Minibinder design against the bacterial ribonuclease P protein

The target was the protein component of bacterial ribonuclease P, the enzyme that trims the 5′ leader from precursor tRNA.

Target sequence: MLKLHSEFQRVYQRGKNAHSTSIALFYLPLAGEKKVGYTASKKVGNAVVRNRCKRRLRALFDEFSPSVQDGWYVFVAKKGLFDNPFDTVRRDCKYVLKRTGAMAGVSDDKNLLS

The site ran from a target helix bearing His5, Gln9, Tyr12 and Gln13, across strands bearing Asn17, His19, Ala24, Phe26, Thr39 and Val76, to Ser41, Lys42, Lys43 and Lys78.

The starting design, a helical minibinder of 74 residues: SIFERIYRELADEDEYIGAVVISAVSKAEGFENLSEEEVERILRRAFKRMDVEVSEEMFEIIVKLVMKLRRENQ

Co-folded model of the target and the binder:
């Protein structure tokens, strides 16, 4: 878990970024580490809503974690995370992971059917 | 650092705005020497790219805050 303000700052300043209506992602590639932080846009809603959205982000990342590269991740809940159906949110999560280069390319080798 | 101060001031308004602003200005070549107009153009491009919607009044406040904090850090 990213815990320190300075860790979030490093990801924002040096990382790659992508967004969708549900999620924004800032991703800093770093070998040997996999750390994640969650935050929310103020436009998502009040503190209760924002904390719920952060919990959804945590659950989504736990789902994708085996398939992503090492590094530091900051996920930002956007308005669509609350408003959109979960299937849309999951699709958006995969999209930002791929756009930032965080998604592992294991499927290329697995597509060899013998 | 100057980017941490900029983030702290903006994050009270919206943490996403703070993240987008410092991501853009920290990556701008020669940031410490850019004119206010150049900083404005960088931030408009970043806000459009990352889908940040703010009023023109808020946008001007953000640009002036960035310029103020840079000046104070020098």
């Amino acid at each position: 878990m990213l815990k320190l303000h300075s860790e979030f700052q490093r990801v924002y300043q040096r990382g790659k970024n992508a967004h969708s209506t549900s999620i924004a992602l800032f991703y800093l590639p770093l070998a040997g580490e996999k750390k994640v932080g969650y935050t929310a846009s103020k436009k998502v809603g009040n503190a209760v809503v924002r904390n719920r959205c952060k919990r959804r982000l945590r659950a989504l990342f736990d789902e994708f974690s085996p398939s992503v590269q090492d590094g530091w991740y900051v996920f930002v809940a956007k308005k669509g995370l609350f408003d959109n159906p979960f299937d849309t949110v999951r699709r958006d999560c995969k999209y930002v992971l791929k756009r930032t280069g965080a998604m592992a390319g294991v499927s290329d080798d697995k597509n060899l059917l013998s | 650092s100057i980017f941490e101060r900029i983030y702290r001031e903006l994050a009270d308004e919206d943490e996403y705005i703070g993240a987008v602003v410092i991501s853009a200005v920290s990556k701008a070549e020669g940031f410490e020497n850019l004119s206010e107009e150049e900083v404005e153009r960088i931030l408009r491009r970043a806000f459009k790219r990352m889908d940040v919607e703010v009023s023109e009044e808020m946008f001007e406040i953000i640009v002036k805050l960035v310029m103020k904090l840079r000046r104070e850090n020098q």

All structures and all effects on binding were computed rather than measured. Each round modified the parent, meaning the best design so far. Residues below belong to the binder unless marked as the target's.

Round 1 combined Phe3Ser, Glu4Thr, Tyr7Met and Tyr16Met. The first three positions lay against the target helix, while Tyr16 touched target Ala24, Phe26, Ser41, Val76 and Lys78. The set was a predicted downgrade to binding and was dropped. Ser3 and Thr4 gained hydrogen bonds, but Met16 reached only target Ala24 and Val76, suggesting that it covered this surface less well than an aromatic ring.

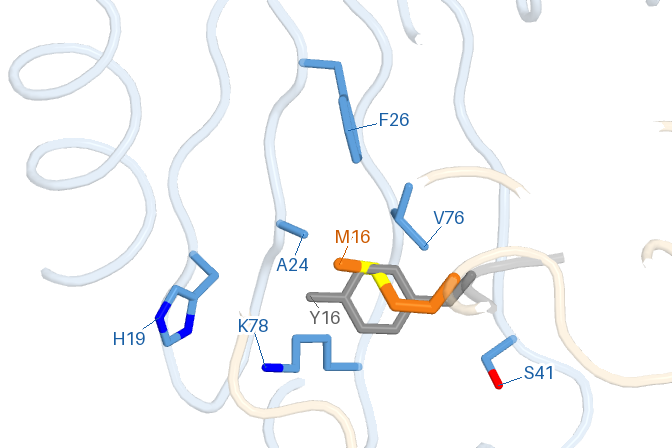
Tyr16Met near target Ala24, Phe26 and Val76, with the old side chain gray, the new one orange and target residues blue. These views use one predicted model apiece and draw its polar contacts as dashes; the description keeps to bonds found in a majority of the models.

Round 2 tried Glu15Asn, Lys27Ser, Arg49Asn and Met50Asp. Glu15 hydrogen-bonded to target Thr39, Lys27 met target Arg14 and Gly15, and Arg49 and Met50 engaged target Asn17 and His19. The change sharply reduced predicted affinity, and the parent stayed. No reliable bound arrangement emerged, though shortening four contacting side chains plausibly removed too much support.

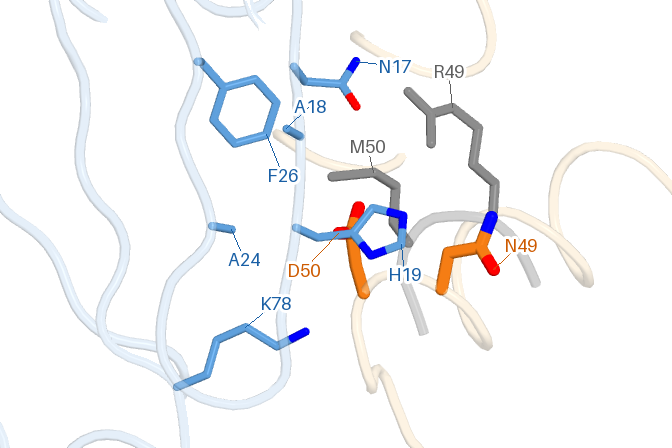
Met50Asp and Arg49Asn near target Asn17, Ala18 and His19.

Round 3 made Tyr7Gly, Gly18Glu, Ile22Val and Ser26Ala. Tyr7 touched target His5, Gln9 and Tyr12, Gly18 had no stable partner, Ile22 met target Tyr12, and Ser26 met target Gln13. The computed verdict was favorable, and this became the parent. Glu18 hydrogen-bonded to target His5 and Gln9 and lay against Tyr12, while Val22 and Ala26 stayed on the same target helix. Removing the Tyr7 ring may have let Glu18 take over its partners, although no substitution was tested alone.

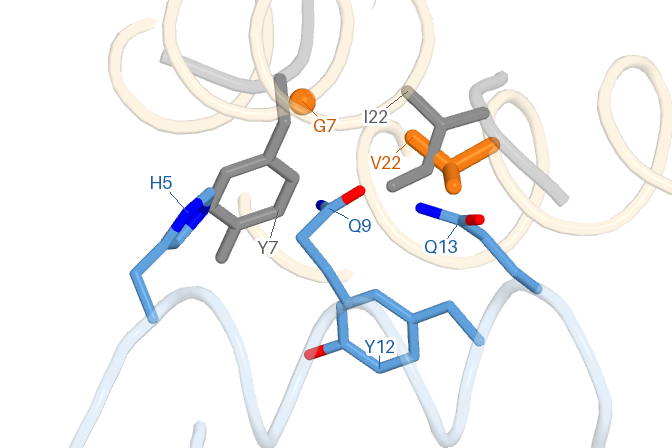
Ile22Val and Tyr7Gly near target His5, Gln9, Tyr12 and Gln13.

Round 4 introduced Arg8Lys, Met50Pro, Asp51Gly and Glu53Ile. Arg8 touched target His5, Met50 lay on target Asn17 and His19, Asp51 grazed that histidine, and the Glu53 backbone bonded to target Lys43. The variant was predicted to be much the weaker binder and was discarded. Those contacts largely disappeared, as did the Arg49 backbone bond to target His19. Proline may have distorted the end of the binder's third helix.

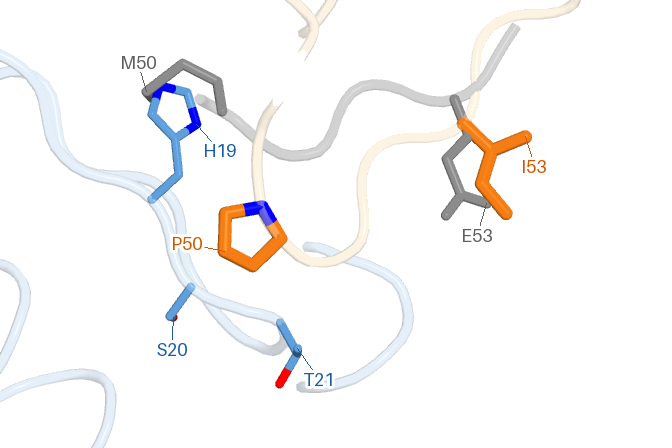
Met50Pro and Glu53Ile near target His19, Ser20 and Thr21, with the old binder laid onto the new pose.

Round 5 tested Ser1Asn, Glu18Asp, Val21Ala and Asp51Gly. Only Glu18 had substantial contacts, with target His5, Gln9 and Tyr12. The variant underperformed the parent in modelled binding and was not kept. Asp18 held target Gln9 and Tyr12 but lost His5, probably because its side chain was one carbon shorter.

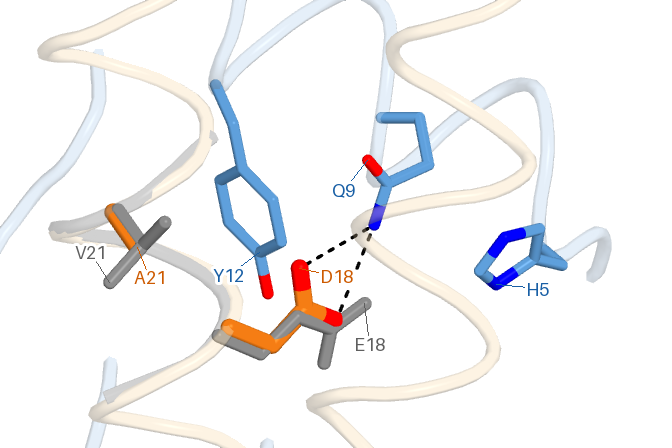
Glu18Asp and Val21Ala near target His5, Gln9 and Tyr12.

Round 6 paired Arg8Thr with Glu18Asn, replacing two residues that contacted target His5. The predicted interface was far worse, so the parent remained. Thr8 hydrogen-bonded to that histidine, but Asn18 retained only target Gln9. A short, neutral amide appeared to be a poor replacement for glutamate, though losing Arg8 may also have mattered.

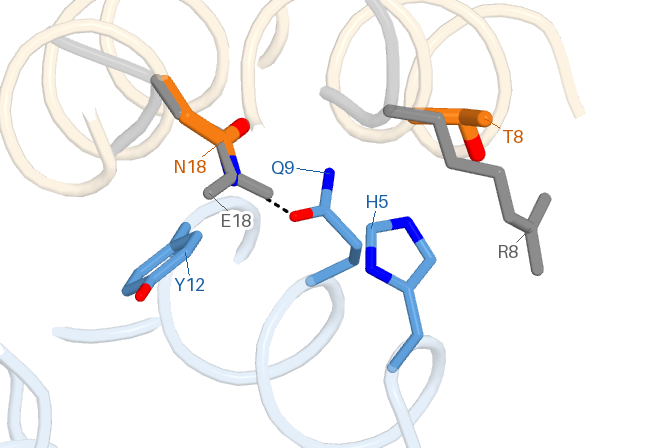
Glu18Asn and Arg8Thr near target His5, Gln9 and Tyr12.

Round 7 combined Val22Asn, Ala26Val, Arg49Thr and Met50Tyr. Val22 and Ala26 together covered target Gln9, Tyr12 and Gln13, while Arg49 and Met50 held target Asn17 and His19. This was a large predicted downgrade and was dropped. The binder could not be placed with confidence, so no contacts were available to explain the result.

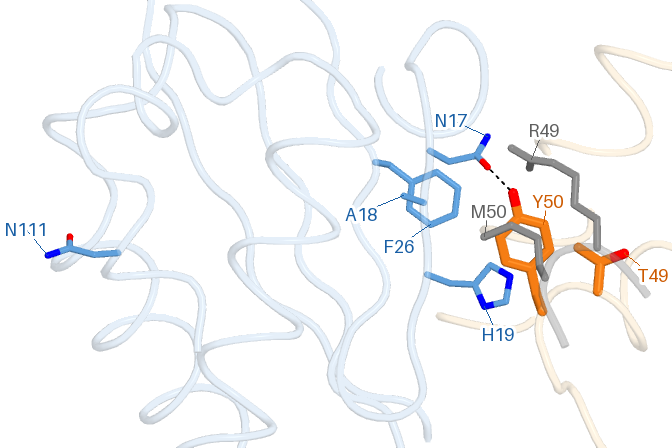
Met50Tyr and Arg49Thr near target Asn17, His19 and Phe26.

Round 8 made Glu13Asp and Val22Ile. Glu13 grazed target Lys42, and Val22 rested on target Gln9 and Tyr12. The pair reduced computed affinity and was set aside. Yet Ile22 added target Gln13, and the Asp13 backbone bonded to target Lys42. Lys27 lost target Arg14, but the contacts gave no clear explanation.

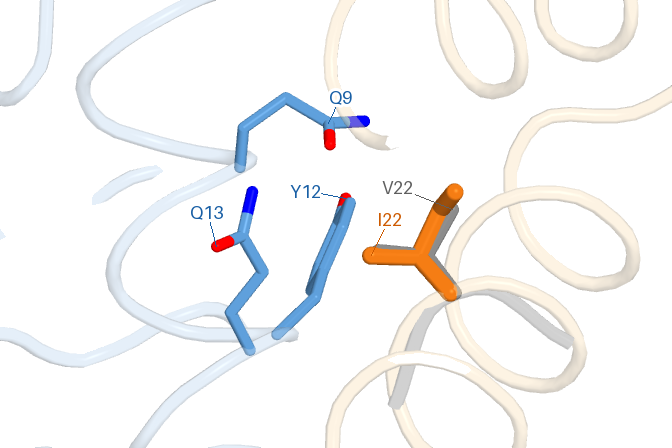
Val22Ile near target Gln9, Tyr12 and Gln13.

Round 9 tried Glu4Ser, Tyr16His, Ala19Lys and Ala26Leu. Glu4 and Ala26 touched the target helix, Tyr16 filled the patch around target Val76, and Ala19 sat against target Tyr12 and Phe26. The predicted verdict was strongly unfavorable, and the parent stood. No dependable pose was found. A long, charged lysine may not have fitted where alanine met the aromatic rings, though the other substitutions could have contributed.

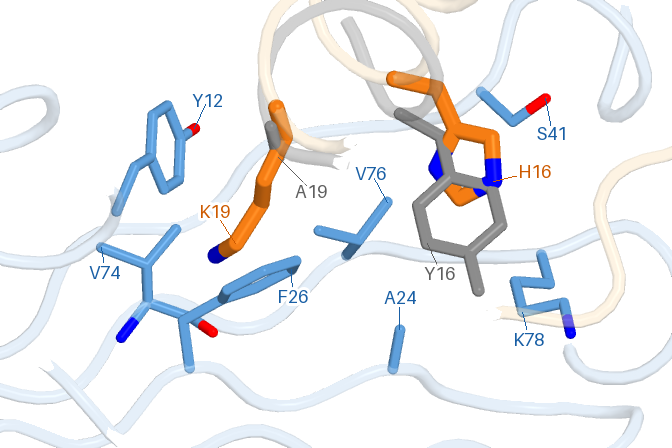
Tyr16His and Ala19Lys near target Tyr12, Phe26 and Val76, with the variant laid onto the earlier design's pose.

Round 10 introduced Val22Thr, Ala26Ser, Met50Leu and Glu56Asp. Val22 and Ala26 faced the target helix, Met50 touched target Asn17 and His19, and Glu56 had no lasting contact. The variant was predicted to bind about as well as the parent, which was retained. Thr22 added a hydrogen bond to target Gln9, Ser26 and Leu50 preserved the packing, and Asp51 gained a salt bridge to target Lys78. Similar side-chain sizes probably explained the tolerance.

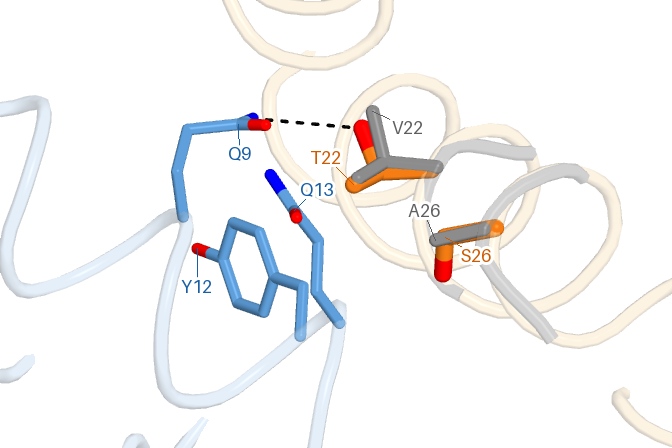
Val22Thr and Ala26Ser near target Gln9, Tyr12 and Gln13.

Round 11 tested Asp14Leu, Glu18Ser, Ala26Arg and Glu53Asp. Asp14 hydrogen-bonded to target Ser41 and the Lys42 backbone, Glu18 and Ala26 met the target helix, and Glu53 met target Lys43. The variant fell far short of the parent in predicted binding and was discarded. Its placement was uncertain, but leucine cannot make aspartate's side-chain hydrogen bonds, and serine probably lacked glutamate's reach.

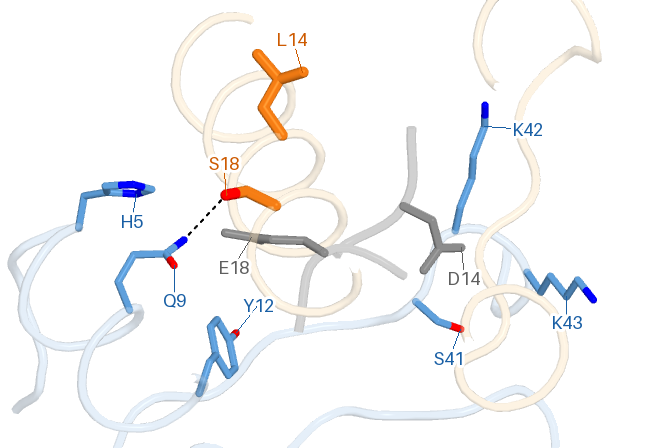
Glu18Ser and Asp14Leu near target His5, Gln9, Ser41 and Lys42.

Round 12 paired Glu4Asn with Glu15Pro. Glu4 touched target Ser6 and Gln9, and Glu15 hydrogen-bonded to target Thr39 and the Ala40 backbone. The modelled interface was better, and the variant became the parent. Asn4 gained a hydrogen bond to target Gln13, Pro15 simply rested on target Thr39, and Ser23 regained a bond to target Asn17. Proline may have steadied the start of the second helix, but the two effects were not separated.

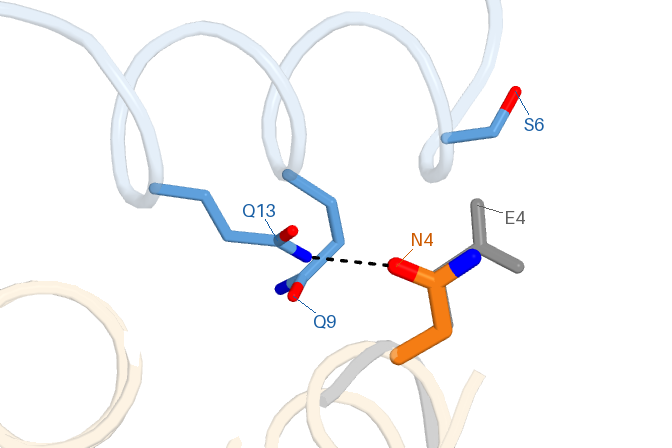
Glu4Asn near target Ser6, Gln9 and Gln13.

Round 13 made Ser1Asn and Glu37Arg. Ser1 only brushed target Gln13, and Glu37 had no stable target partner. The pair was neutral for predicted binding and was not carried forward. Neither new residue engaged the target any further, as seemed reasonable for peripheral positions.

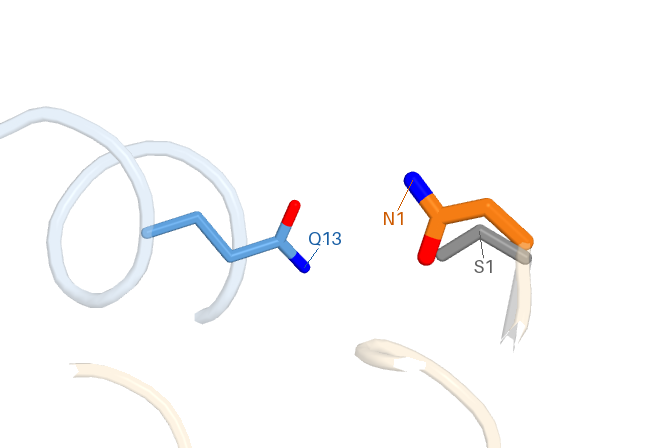
Ser1Asn near target Gln13.

Round 14 combined Phe3Leu, Gly7Tyr, Tyr16Ser and Asp51Tyr. Phe3 lay on target Gln13, Tyr16 touched target Ala24, Ser41, Val76 and Lys78, and the other two made only glancing contact. The change greatly reduced predicted affinity, and the parent stayed. No trustworthy complex emerged. Serine probably left the Tyr16 patch uncovered, and the restored Tyr7 may have crowded Glu18.

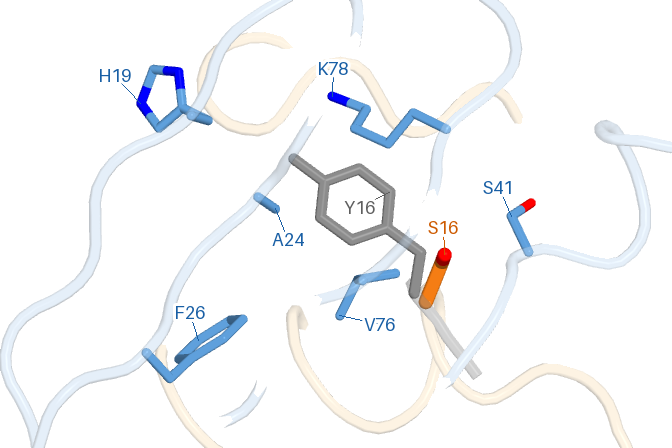
Tyr16Ser near target Ala24, Ser41, Val76 and Lys78.

Round 15 tried Glu13Ile and Ile42Val. Glu13 skimmed target Lys42, while the binder's Ile42 made no consistent target contact. The computed verdict was neutral, and the parent was kept. Contacts were unchanged, suggesting that neither side chain contributed much to the interface.

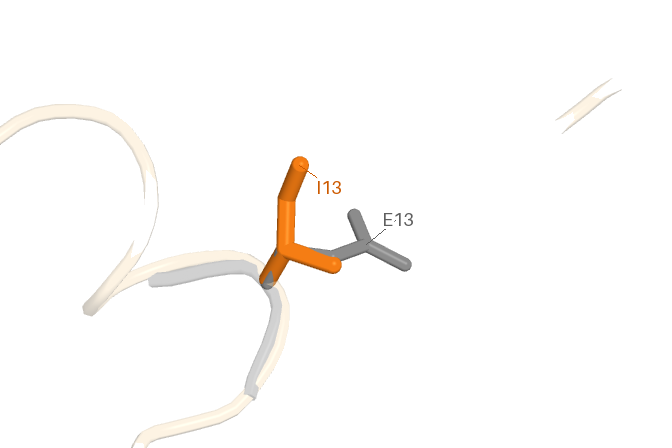
Glu13Ile, with no target residue close enough to be drawn.

Round 16 tested Ser1Asn and Asp12Lys. Ser1 brushed target Gln13, and the Asp12 backbone hydrogen-bonded to target Lys42. The variant roughly matched the parent in predicted binding and was not adopted. Lys12 kept the bond despite the reversed charge, presumably because it came from the main chain.

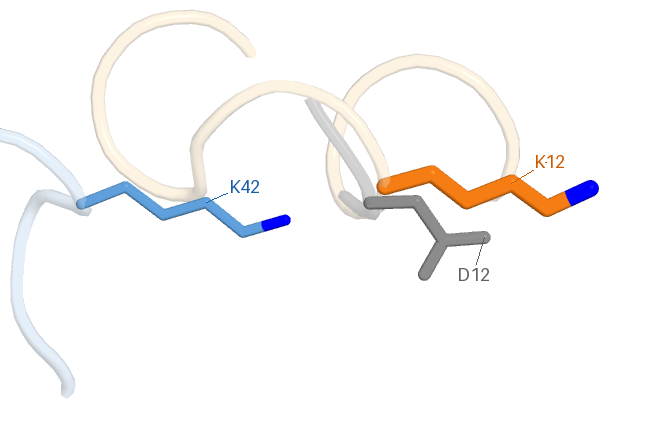
Asp12Lys near target Lys42.

The best design came from round 12 and was predicted to bind far better than the start. It carried Glu4Asn, Tyr7Gly, Glu15Pro, Gly18Glu, Ile22Val and Ser26Ala.

Final sequence: SIFNRIGRELADEDPYIEAVVVSAVAKAEGFENLSEEEVERILRRAFKRMDVEVSEEMFEIIVKLVMKLRRENQ

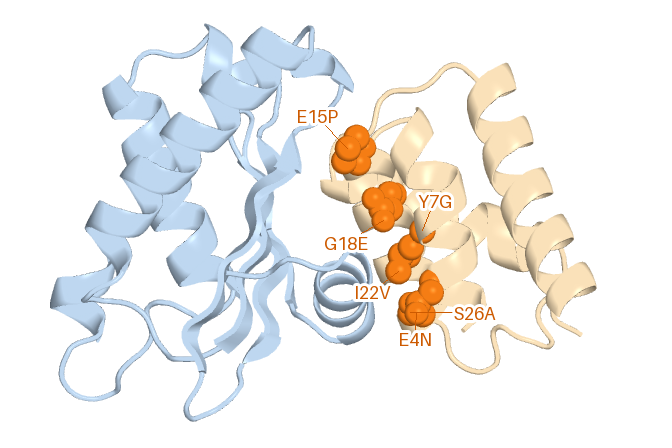
The final complex, with the target pale blue, the binder pale orange and side chains that differ from the start as orange spheres.

Along the target helix, the predictions favored a glutamate at binder position 18, long enough to reach both target His5 and Gln9, together with glycine at 7 and compact residues at 19, 22 and 26. Asn4 and Pro15 were favored as a pair. Elsewhere, the best designs kept aromatic Tyr16 over target Ala24 and Val76, Asp14 bonded to target Ser41 and Lys42, and Arg49 beside a nonpolar methionine or leucine at 50, against target Asn17 and His19. Binder positions 1, 12, 13, 37, 42 and 56 tolerated the changes tried. Although substitutions were always tested in groups, the predictions argued against shortening residues 16, 18 or 49, adding bulk at 19, 22 or 26, removing the carboxylate at 14, and placing proline, aspartate or tyrosine at 50.